The binder, an antibody Fv, covers one face of a bacterial plasmid stabilization protein. That face runs from the N-terminus and first strand, across the end of a helix, to two loops that mix acidic and hydrophobic side chains.

Target sequence: MAQVRITDWCKSQKIPRLPTAMLPGFLKKLELLASDPFYGKPLRRDLARYRSVRLGRYRIVYRYQAETDTVWIVTVGIRKAGSRQDVYRELGRLLGGS

Starting design: VH: EVQLVQSGAEVKKPGASVKVSCKASGFTYDFSTFHWVRQRPGQGLEWIGWIILYSGRTMFDPKFQGKARITVDASISTAYLELSRLRSDDTAVYYCSRGTLNYWGQGTLVTVSS VL: AVVMTQTPLSLPVTLGQPASISCKSSQSLLDDGGNLLVNWFQQRPGQSPKRLIYLGSDRLSGVPDRFSGSGSGTDFTLKISRVEAEDLGVYYCWQVLRGRITFGQGTKLEIK

In silico complex, binder last:
Amino acid sequence: MAQVRITDWCKSQKIPRLPTAMLPGFLKKLELLASDPFYGKPLRRDLARYRSVRLGRYRIVYRYQAETDTVWIVTVGIRKAGSRQDVYRELGRLLGGS
Amino acid sequence: EVQLVQSGAEVKKPGASVKVSCKASGFTYDFSTFHWVRQRPGQGLEWIGWIILYSGRTMFDPKFQGKARITVDASISTAYLELSRLRSDDTAVYYCSRGTLNYWGQGTLVTVSS
Amino acid sequence: AVVMTQTPLSLPVTLGQPASISCKSSQSLLDDGGNLLVNWFQQRPGQSPKRLIYLGSDRLSGVPDRFSGSGSGTDFTLKISRVEAEDLGVYYCWQVLRGRITFGQGTKLEIK
């Protein structure tokens, strides 16, 4: 449906840390998002403009940019509720911090 | 600039097949889709299906399953719609579209008459 | 398959007056965040469709603010607060679910 792109930050900081065994599944999820940009679960509160798709223990976090019809993959990381390393907590720090 | 240019109008007899092409320019990304949508005279839009440029994977509306075939030649960024066993009620303008139906070709009139 | 049903199919209007178009889906298009996964097209005579609204209420860039979308669950509405001549044409609601697209039948907006 949409173009799917990966942000430069995600490409440099997160994709290299994704286990090689997860790459085929990751690419299949990107394909799914191309055909259905709103497939992912909407996130809440300060992350409300973002959605996520499950990839095993990982979450692919993205947003839809309507102006360019583009799904932006902004991060991928492990869902670990309560942890400082949790993908959603990290995203919150990235967006709110400097 | 994004452009979708479709092949010219076709006149076919019932029972024949037709193949319509859609060439995209200004698109550079792997995970993009081509859609085919038709509009019969005086009627609304009907989604036929899509193909993903990168993988060649397709999805169809059940009404067109087995009737429509969608293929892609990624080297020239071109998608094709083939319709088989044409009937007079297949007379329509056939559109290609990309993205979430954000970019549209000019349409191809396919006329099926005796 | 999600069926999208529009009413009316023809809507006579007077320029400068409001217009309202209804669309119903055969299943809920509400996501877990309260977003309505319904879209609207405008198709002017002789032209291909143009996106107006996504996520039920969000306007695409360049779409005038006289267009608004709203709804709940399975019932959606496109409103034009003051119809202008350039708004004449056919309006479609549509949705994507699991990669499959369905359109409403269209509502033709025309002068009385």

All structures and binding shifts here are computed, and none is confirmed by measurement. Numbering is sequential along each chain. Binder residues are labelled VH or VL, and all others belong to the target. Each trial alters the working design, the best so far, which is initially the starting design.

## Trial 1: VL Asn35 to Glu

VL Asn35, in CDR-L1, grazes target Pro42 and Arg51. With Glu, predicted binding deteriorates sharply relative to the working design. No reliable pose emerges, so any pairing of the acid with target Arg51 remains speculation.

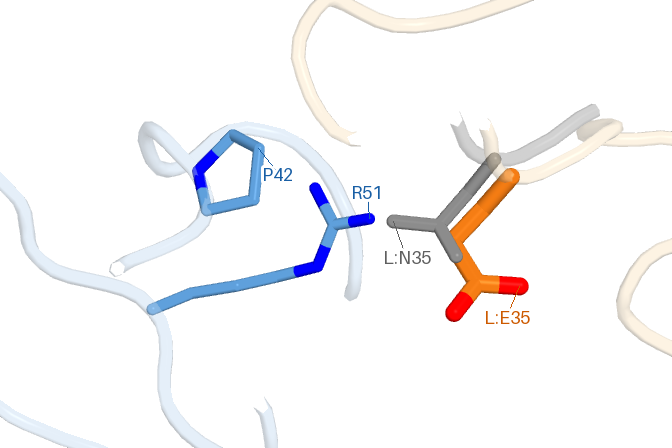
VL Asn35 to Glu near target Pro42 and Arg51, with the old side chain gray, the new one orange and target residues blue. The close-ups each come from a single predicted structure, whose polar contacts are dashed; the text goes by what most predictions agree on, which may be fewer bonds.

## Trial 2: VL Asn35 to Met

The same lightly engaged amide becomes a flexible, nonpolar side chain. Under this change, predicted binding is far worse, and the pose is uncertain. Since charged and neutral replacements both fare badly, the shorter Asn may help shape the loop.

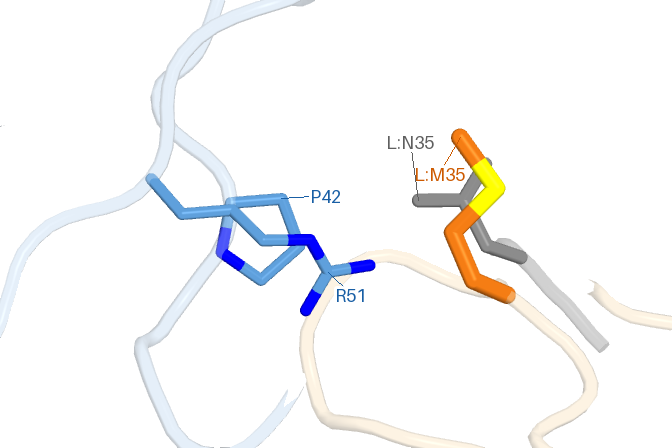
VL Asn35 to Met, with target Pro42 and Arg51.

## Trial 3: VH Gly99 to Ser and VL Leu55 to Arg

VH Gly99, in CDR-H3, makes a backbone hydrogen bond with target Met1, while VL Leu55, in CDR-L2, rests on Phe38. This variant is predicted to be a much weaker binder, with no dependable pose. A charge may be a poor substitute for leucine against the aromatic ring, but the two changes cannot be separated.

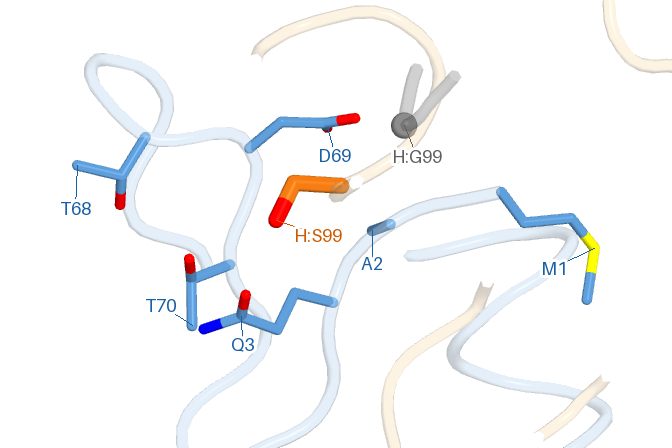
VH Gly99 to Ser, with target Met1, Ala2, Gln3 and Thr68 through Thr70.

## Trial 4: VL Asp31 to Thr

VL Asp31, in CDR-L1, lies against target Pro42 and forms a salt bridge with target Arg51. For Thr, the model expects binding to fall steeply and cannot place the binder confidently. Losing the charge pair is the likely cause.

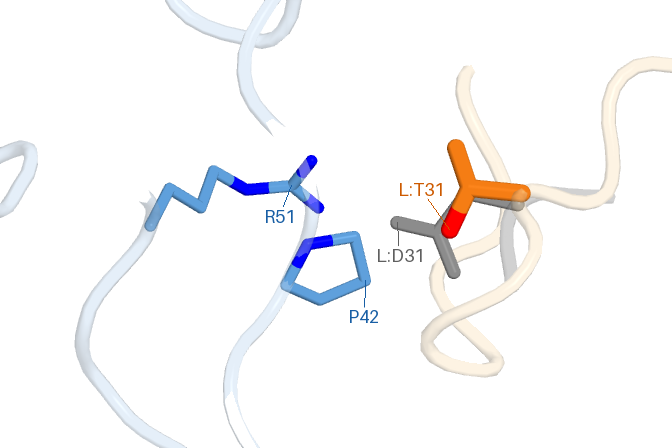
VL Asp31 to Thr, laid onto the earlier design's pose, with target Pro42 and Arg51.

## Trial 5: VH Ser55 to Glu

VH Ser55, in CDR-H2, hydrogen-bonds to Glu31 on the target helix. I read this change as a large predicted loss for binding. The pose is unresolved, but replacing a hydroxyl with an acid beside another acid plausibly trades a hydrogen bond for repulsion.

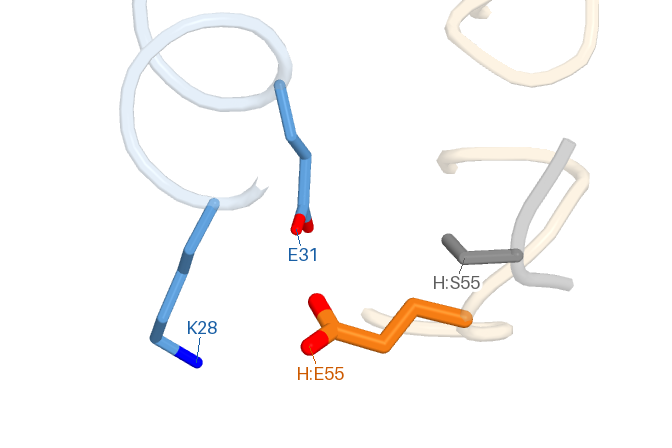
VH Ser55 to Glu, with target Lys28 and Glu31.

## Trial 6: VH Tyr103 to Ile and VL Gly99 to Leu

VH Tyr103, in CDR-H3, brushes target Thr68 and Asp69, and VL Gly99, in CDR-L3, brushes Ser35 and Asp36. Relative to the working design, computed binding deteriorates badly, leaving no trustworthy pose. Such faint contacts explain little, though either branched side chain might disturb its loop.

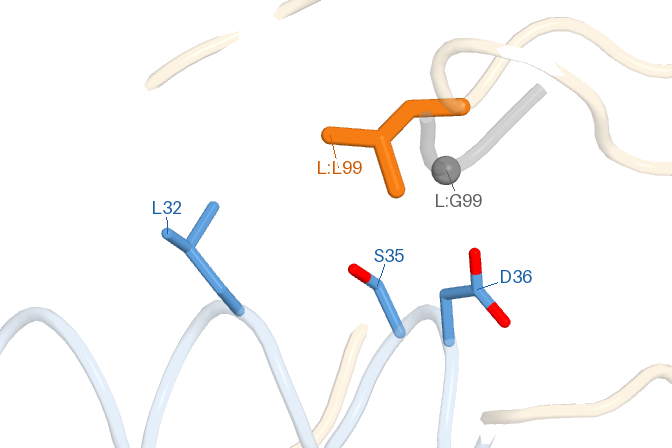
VL Gly99 to Leu, with target Leu32, Ser35 and Asp36.

## Trial 7: VH Arg57 to Asn and VL Tyr54 to Leu

VH Arg57, in CDR-H2, forms a salt bridge with target Glu31. The framework residue VL Tyr54 lies against Tyr64 and Ala66. Under these changes, predicted binding is worse and the pose is in doubt. The pair removes both a charge and an aromatic surface, and either could matter.

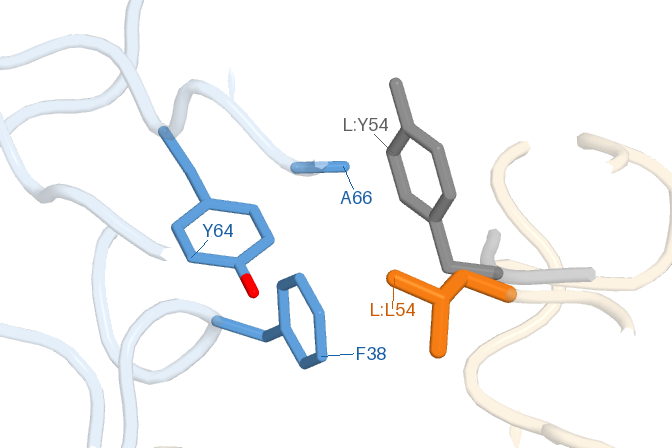
VL Tyr54 to Leu, with target Phe38, Tyr64 and Ala66.

## Trial 8: VL Gly33 to Leu

VL Gly33, in CDR-L1, just reaches target Pro42. The Leu variant is predicted to bind far more weakly and has no convincing pose. The loop may need glycine's backbone freedom, or may lack room for a side chain here.

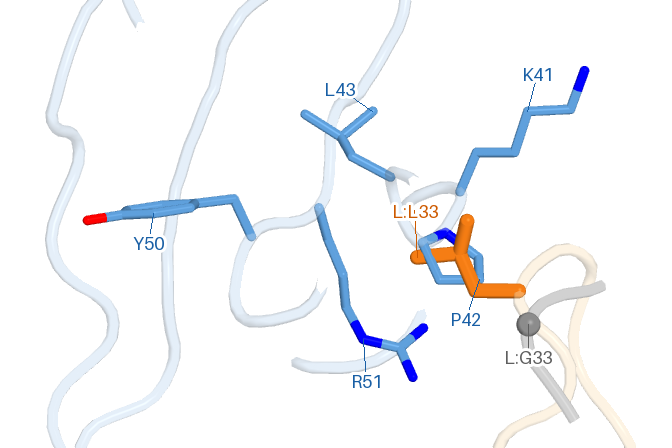
VL Gly33 to Leu, laid onto the earlier design's pose, with target Lys41 through Leu43, Tyr50 and Arg51.

## Trial 9: VH Ile52 to Leu

VH Ile52, in CDR-H2, sits against target Glu31. For Leu, the model expects binding to rise, and this variant becomes the working design.

Leu keeps the Glu31 contact. VH Tyr54 now meets target Leu27, and VH Ser55 adds a backbone hydrogen bond to Glu31, while the VH Arg57 salt bridge is lost. Moving the side-chain branch outward probably lets the loop settle better on the helix.

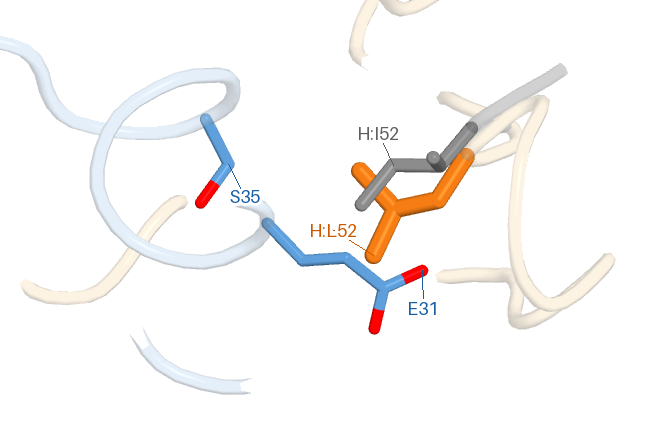
VH Ile52 to Leu, with target Glu31 and Ser35.

## Trial 10: VL Arg98 to Tyr

VL Arg98, in CDR-L3, hydrogen-bonds through its backbone to target Asp36. As I see the prediction, Tyr is a major loss for binding, with no secure pose. A backbone bond could survive substitution, so the cause may lie in loop shape or in losing positive charge near the acid.

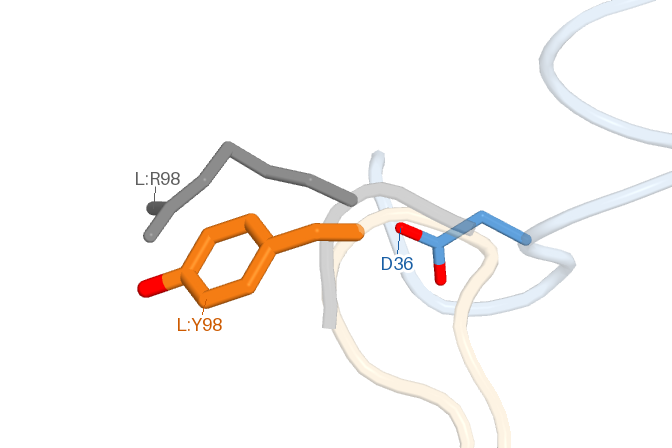
VL Arg98 to Tyr, with target Asp36.

## Trial 11: VH Thr100 to Met and VL Val96 to Glu

VH Thr100, in CDR-H3, packs against target Met1, bonds to its backbone, and hydrogen-bonds to Asp69 through both side chain and backbone. VL Val96, in CDR-L3, also contacts Met1. Predicted binding deteriorates greatly, and the placement is unreliable. Losing the hydroxyl or introducing an acid beside Met1 could each be responsible.

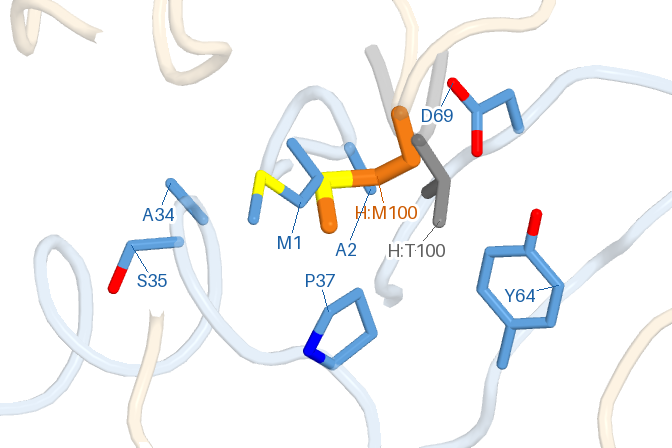
VH Thr100 to Met, laid onto the earlier design's pose, with target residues including Met1, Pro37, Tyr64 and Asp69.

## Trial 12: VL Leu60 to Phe

VL Leu60, in CDR-L2, touches target Ala66 only lightly in the working design. Under the change to Phe, computed binding is much worse, and no pose is well supported. The ring may not fit a space suited to leucine.

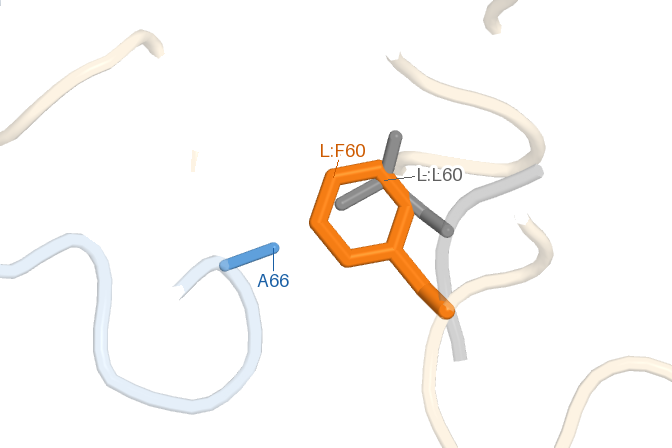
VL Leu60 to Phe, with target Ala66.

## Trial 13: VL Asp32 to Ile

VL Asp32, in CDR-L1, skims target Pro42. The Ile variant is predicted to be a far weaker binder. Yet Ile packs against Pro42, and VL Gly99 gains a backbone hydrogen bond to Asp36, so the contacts do not explain the drop. The acid may matter near target Lys41 and Arg51.

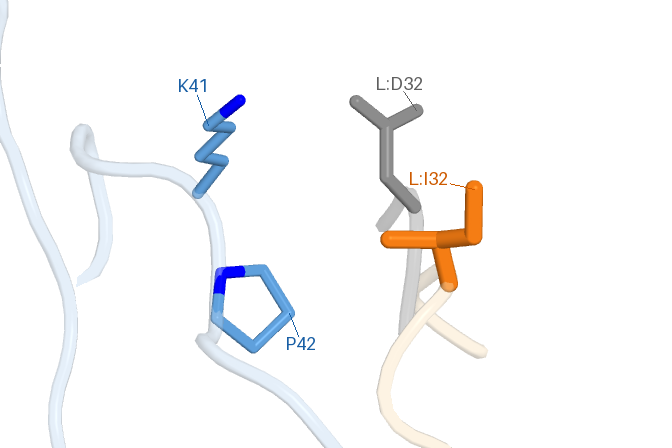
VL Asp32 to Ile, with target Lys41 and Pro42.

## Trial 14: VH Ser32 to Gly and VH Ser55 to Asn

VH Ser32, in CDR-H1, makes glancing contact with target Ala2, Gln3 and Ala34. VH Ser55 holds Glu31 through side-chain and backbone hydrogen bonds. For this pair, the model expects binding to fall sharply and finds no firm pose. Asn may disrupt the Glu31 bonds, or Gly may loosen CDR-H1.

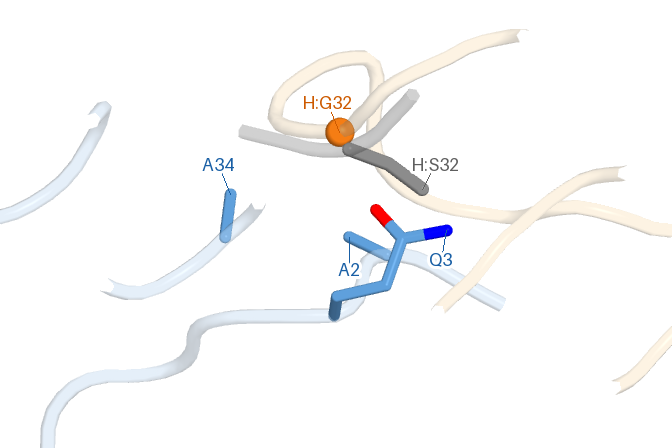
VH Ser32 to Gly, with target Ala2, Gln3 and Ala34.

## Trial 15: VH Gly99 to Met and VH Leu101 to Phe

Both sit in CDR-H3, where VH Gly99 bonds to the backbone of target Met1 and VH Leu101 has no steady target contact. I read the pair as a large predicted gain for binding, and both changes enter the working design.

VH Met99 packs against target Gln3 and Asp69, VH Phe101 grazes Met1, and VH Thr100 gains a hydrogen bond to the Ala2 backbone. Met may fill space that glycine leaves empty while Phe supports the loop, but neither can take sole credit.

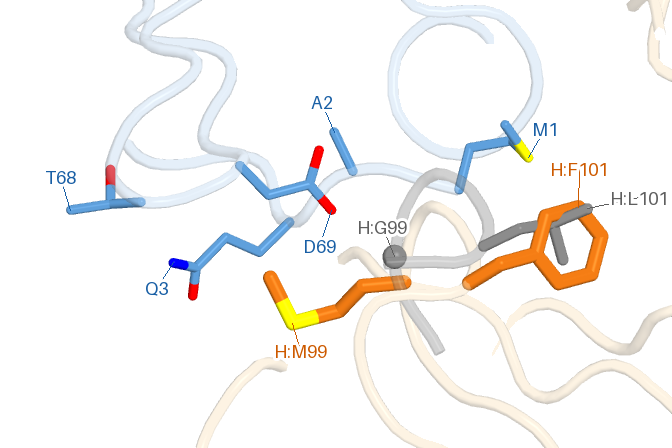
VH Gly99 to Met and VH Leu101 to Phe, with target Met1 through Gln3, Thr68 and Asp69.

## Trial 16: VL Leu60 to Ile

VL Leu60 still makes marginal contact with target Ala66. With Ile, predicted binding deteriorates relative to the working design. Ile has no steady target contact, although VH Thr100 gains a hydrogen bond to the Met1 backbone. Together with the Phe result, this suggests that leucine's shape matters more than hydrophobicity alone.

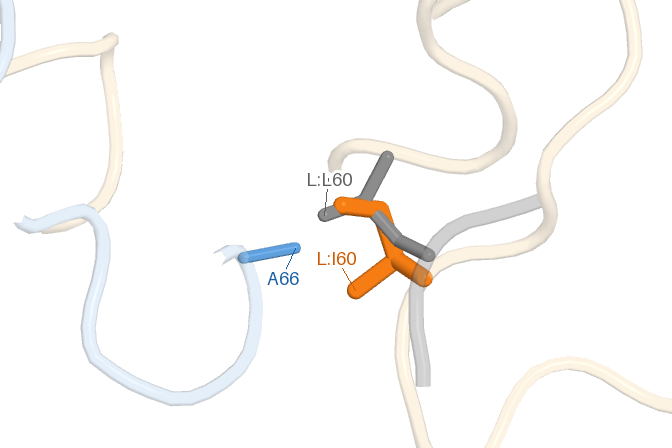
VL Leu60 to Ile, with target Ala66.

## Trial 17: VH Tyr54 to Arg

VH Tyr54, in CDR-H2, lies across target Leu27 and Glu31. Under the change to Arg, predicted binding is better, and the working design adopts it.

Arg keeps both contacts and adds a salt bridge to Glu31, probably helping because it offers a nonpolar stem and a charged tip. Elsewhere, VH Val2 meets target Met1, VH Ser32 bonds to the Ala2 backbone, and VH Thr33 packs against Ala34. VH Thr33 and VH Thr100 lose hydrogen bonds to the Met1 backbone, and VH Met99 leaves Asp69.

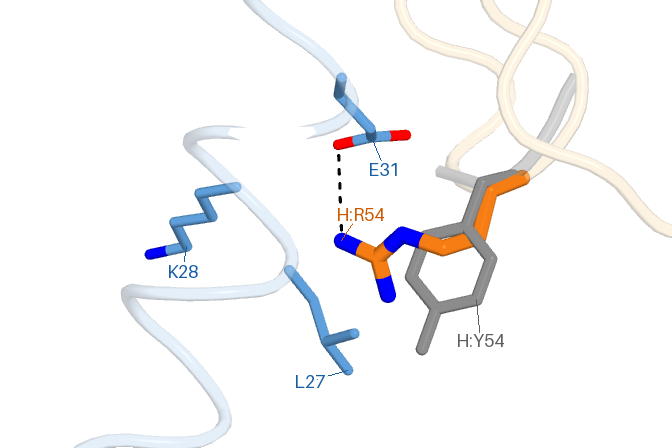
VH Tyr54 to Arg, with target Leu27, Lys28 and Glu31.

## Trial 18: VH Met99 to Asn

VH Met99 now rests against target Ala2 and Gln3. The Asn variant is predicted to be a much weaker binder, so Met stays.

Asn contacts Asp69 instead. Target Met1 returns to VH Thr33, VH His35 and VH Thr100, and the contacts just gained by VH Val2, VH Ser32 and VH Thr33 disappear. The longer nonpolar side chain probably holds the target's N-terminus in a more favorable arrangement.

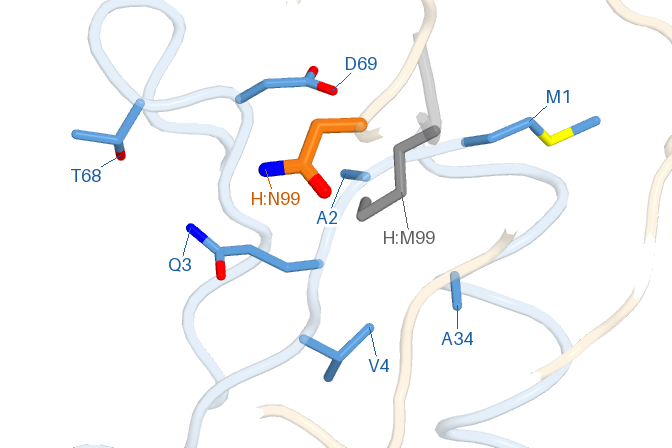
VH Met99 to Asn, with target Met1 through Val4, Ala34, Thr68 and Asp69.

## The resulting design

The best design carries VH Ile52 to Leu, VH Tyr54 to Arg, VH Gly99 to Met and VH Leu101 to Phe, with VL unchanged. It is predicted to bind far better than the starting design, with a confidently modelled interface.

Final design: VH: EVQLVQSGAEVKKPGASVKVSCKASGFTYDFSTFHWVRQRPGQGLEWIGWILLRSGRTMFDPKFQGKARITVDASISTAYLELSRLRSDDTAVYYCSRMTFNYWGQGTLVTVSS VL: AVVMTQTPLSLPVTLGQPASISCKSSQSLLDDGGNLLVNWFQQRPGQSPKRLIYLGSDRLSGVPDRFSGSGSGTDFTLKISRVEAEDLGVYYCWQVLRGRITFGQGTKLEIK

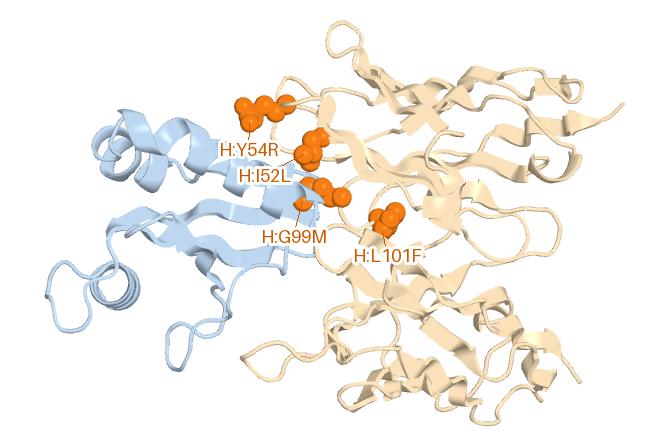
The whole final complex, with the target pale blue, the binder pale orange and side chains that differ from the start as orange spheres.

## What this target wants

At the target's N-terminus, the predictions favor a long nonpolar side chain at VH position 99 against Ala2 and Gln3. VH Phe101 accompanies it but is untested alone. VH Phe31 bonds to the Val4 backbone and links that strand to helix residues Leu27 and Leu30.

Around target Glu31, they favor Leu at VH position 52, a small hydroxyl at 55, and Arg at 54, which also covers Leu27.

In the target's loops, the modelled interface pairs Asp69 with VH Thr100 and VL Arg51, and covers Phe38 with VL Leu37, VL Tyr54 and VL Leu55. Target Asp36 takes backbone hydrogen bonds from CDR-L3, and target Arg51 calls for an acid at VL position 31.

The predictions argue against an acid facing target Glu31, a short amide at VH position 99, and removing the CDR-L1 aspartates. They also favor keeping VL Gly33, VL Asn35, VL Leu60 and VL Arg98, where every replacement tried lowers predicted binding despite their light or backbone-only contacts.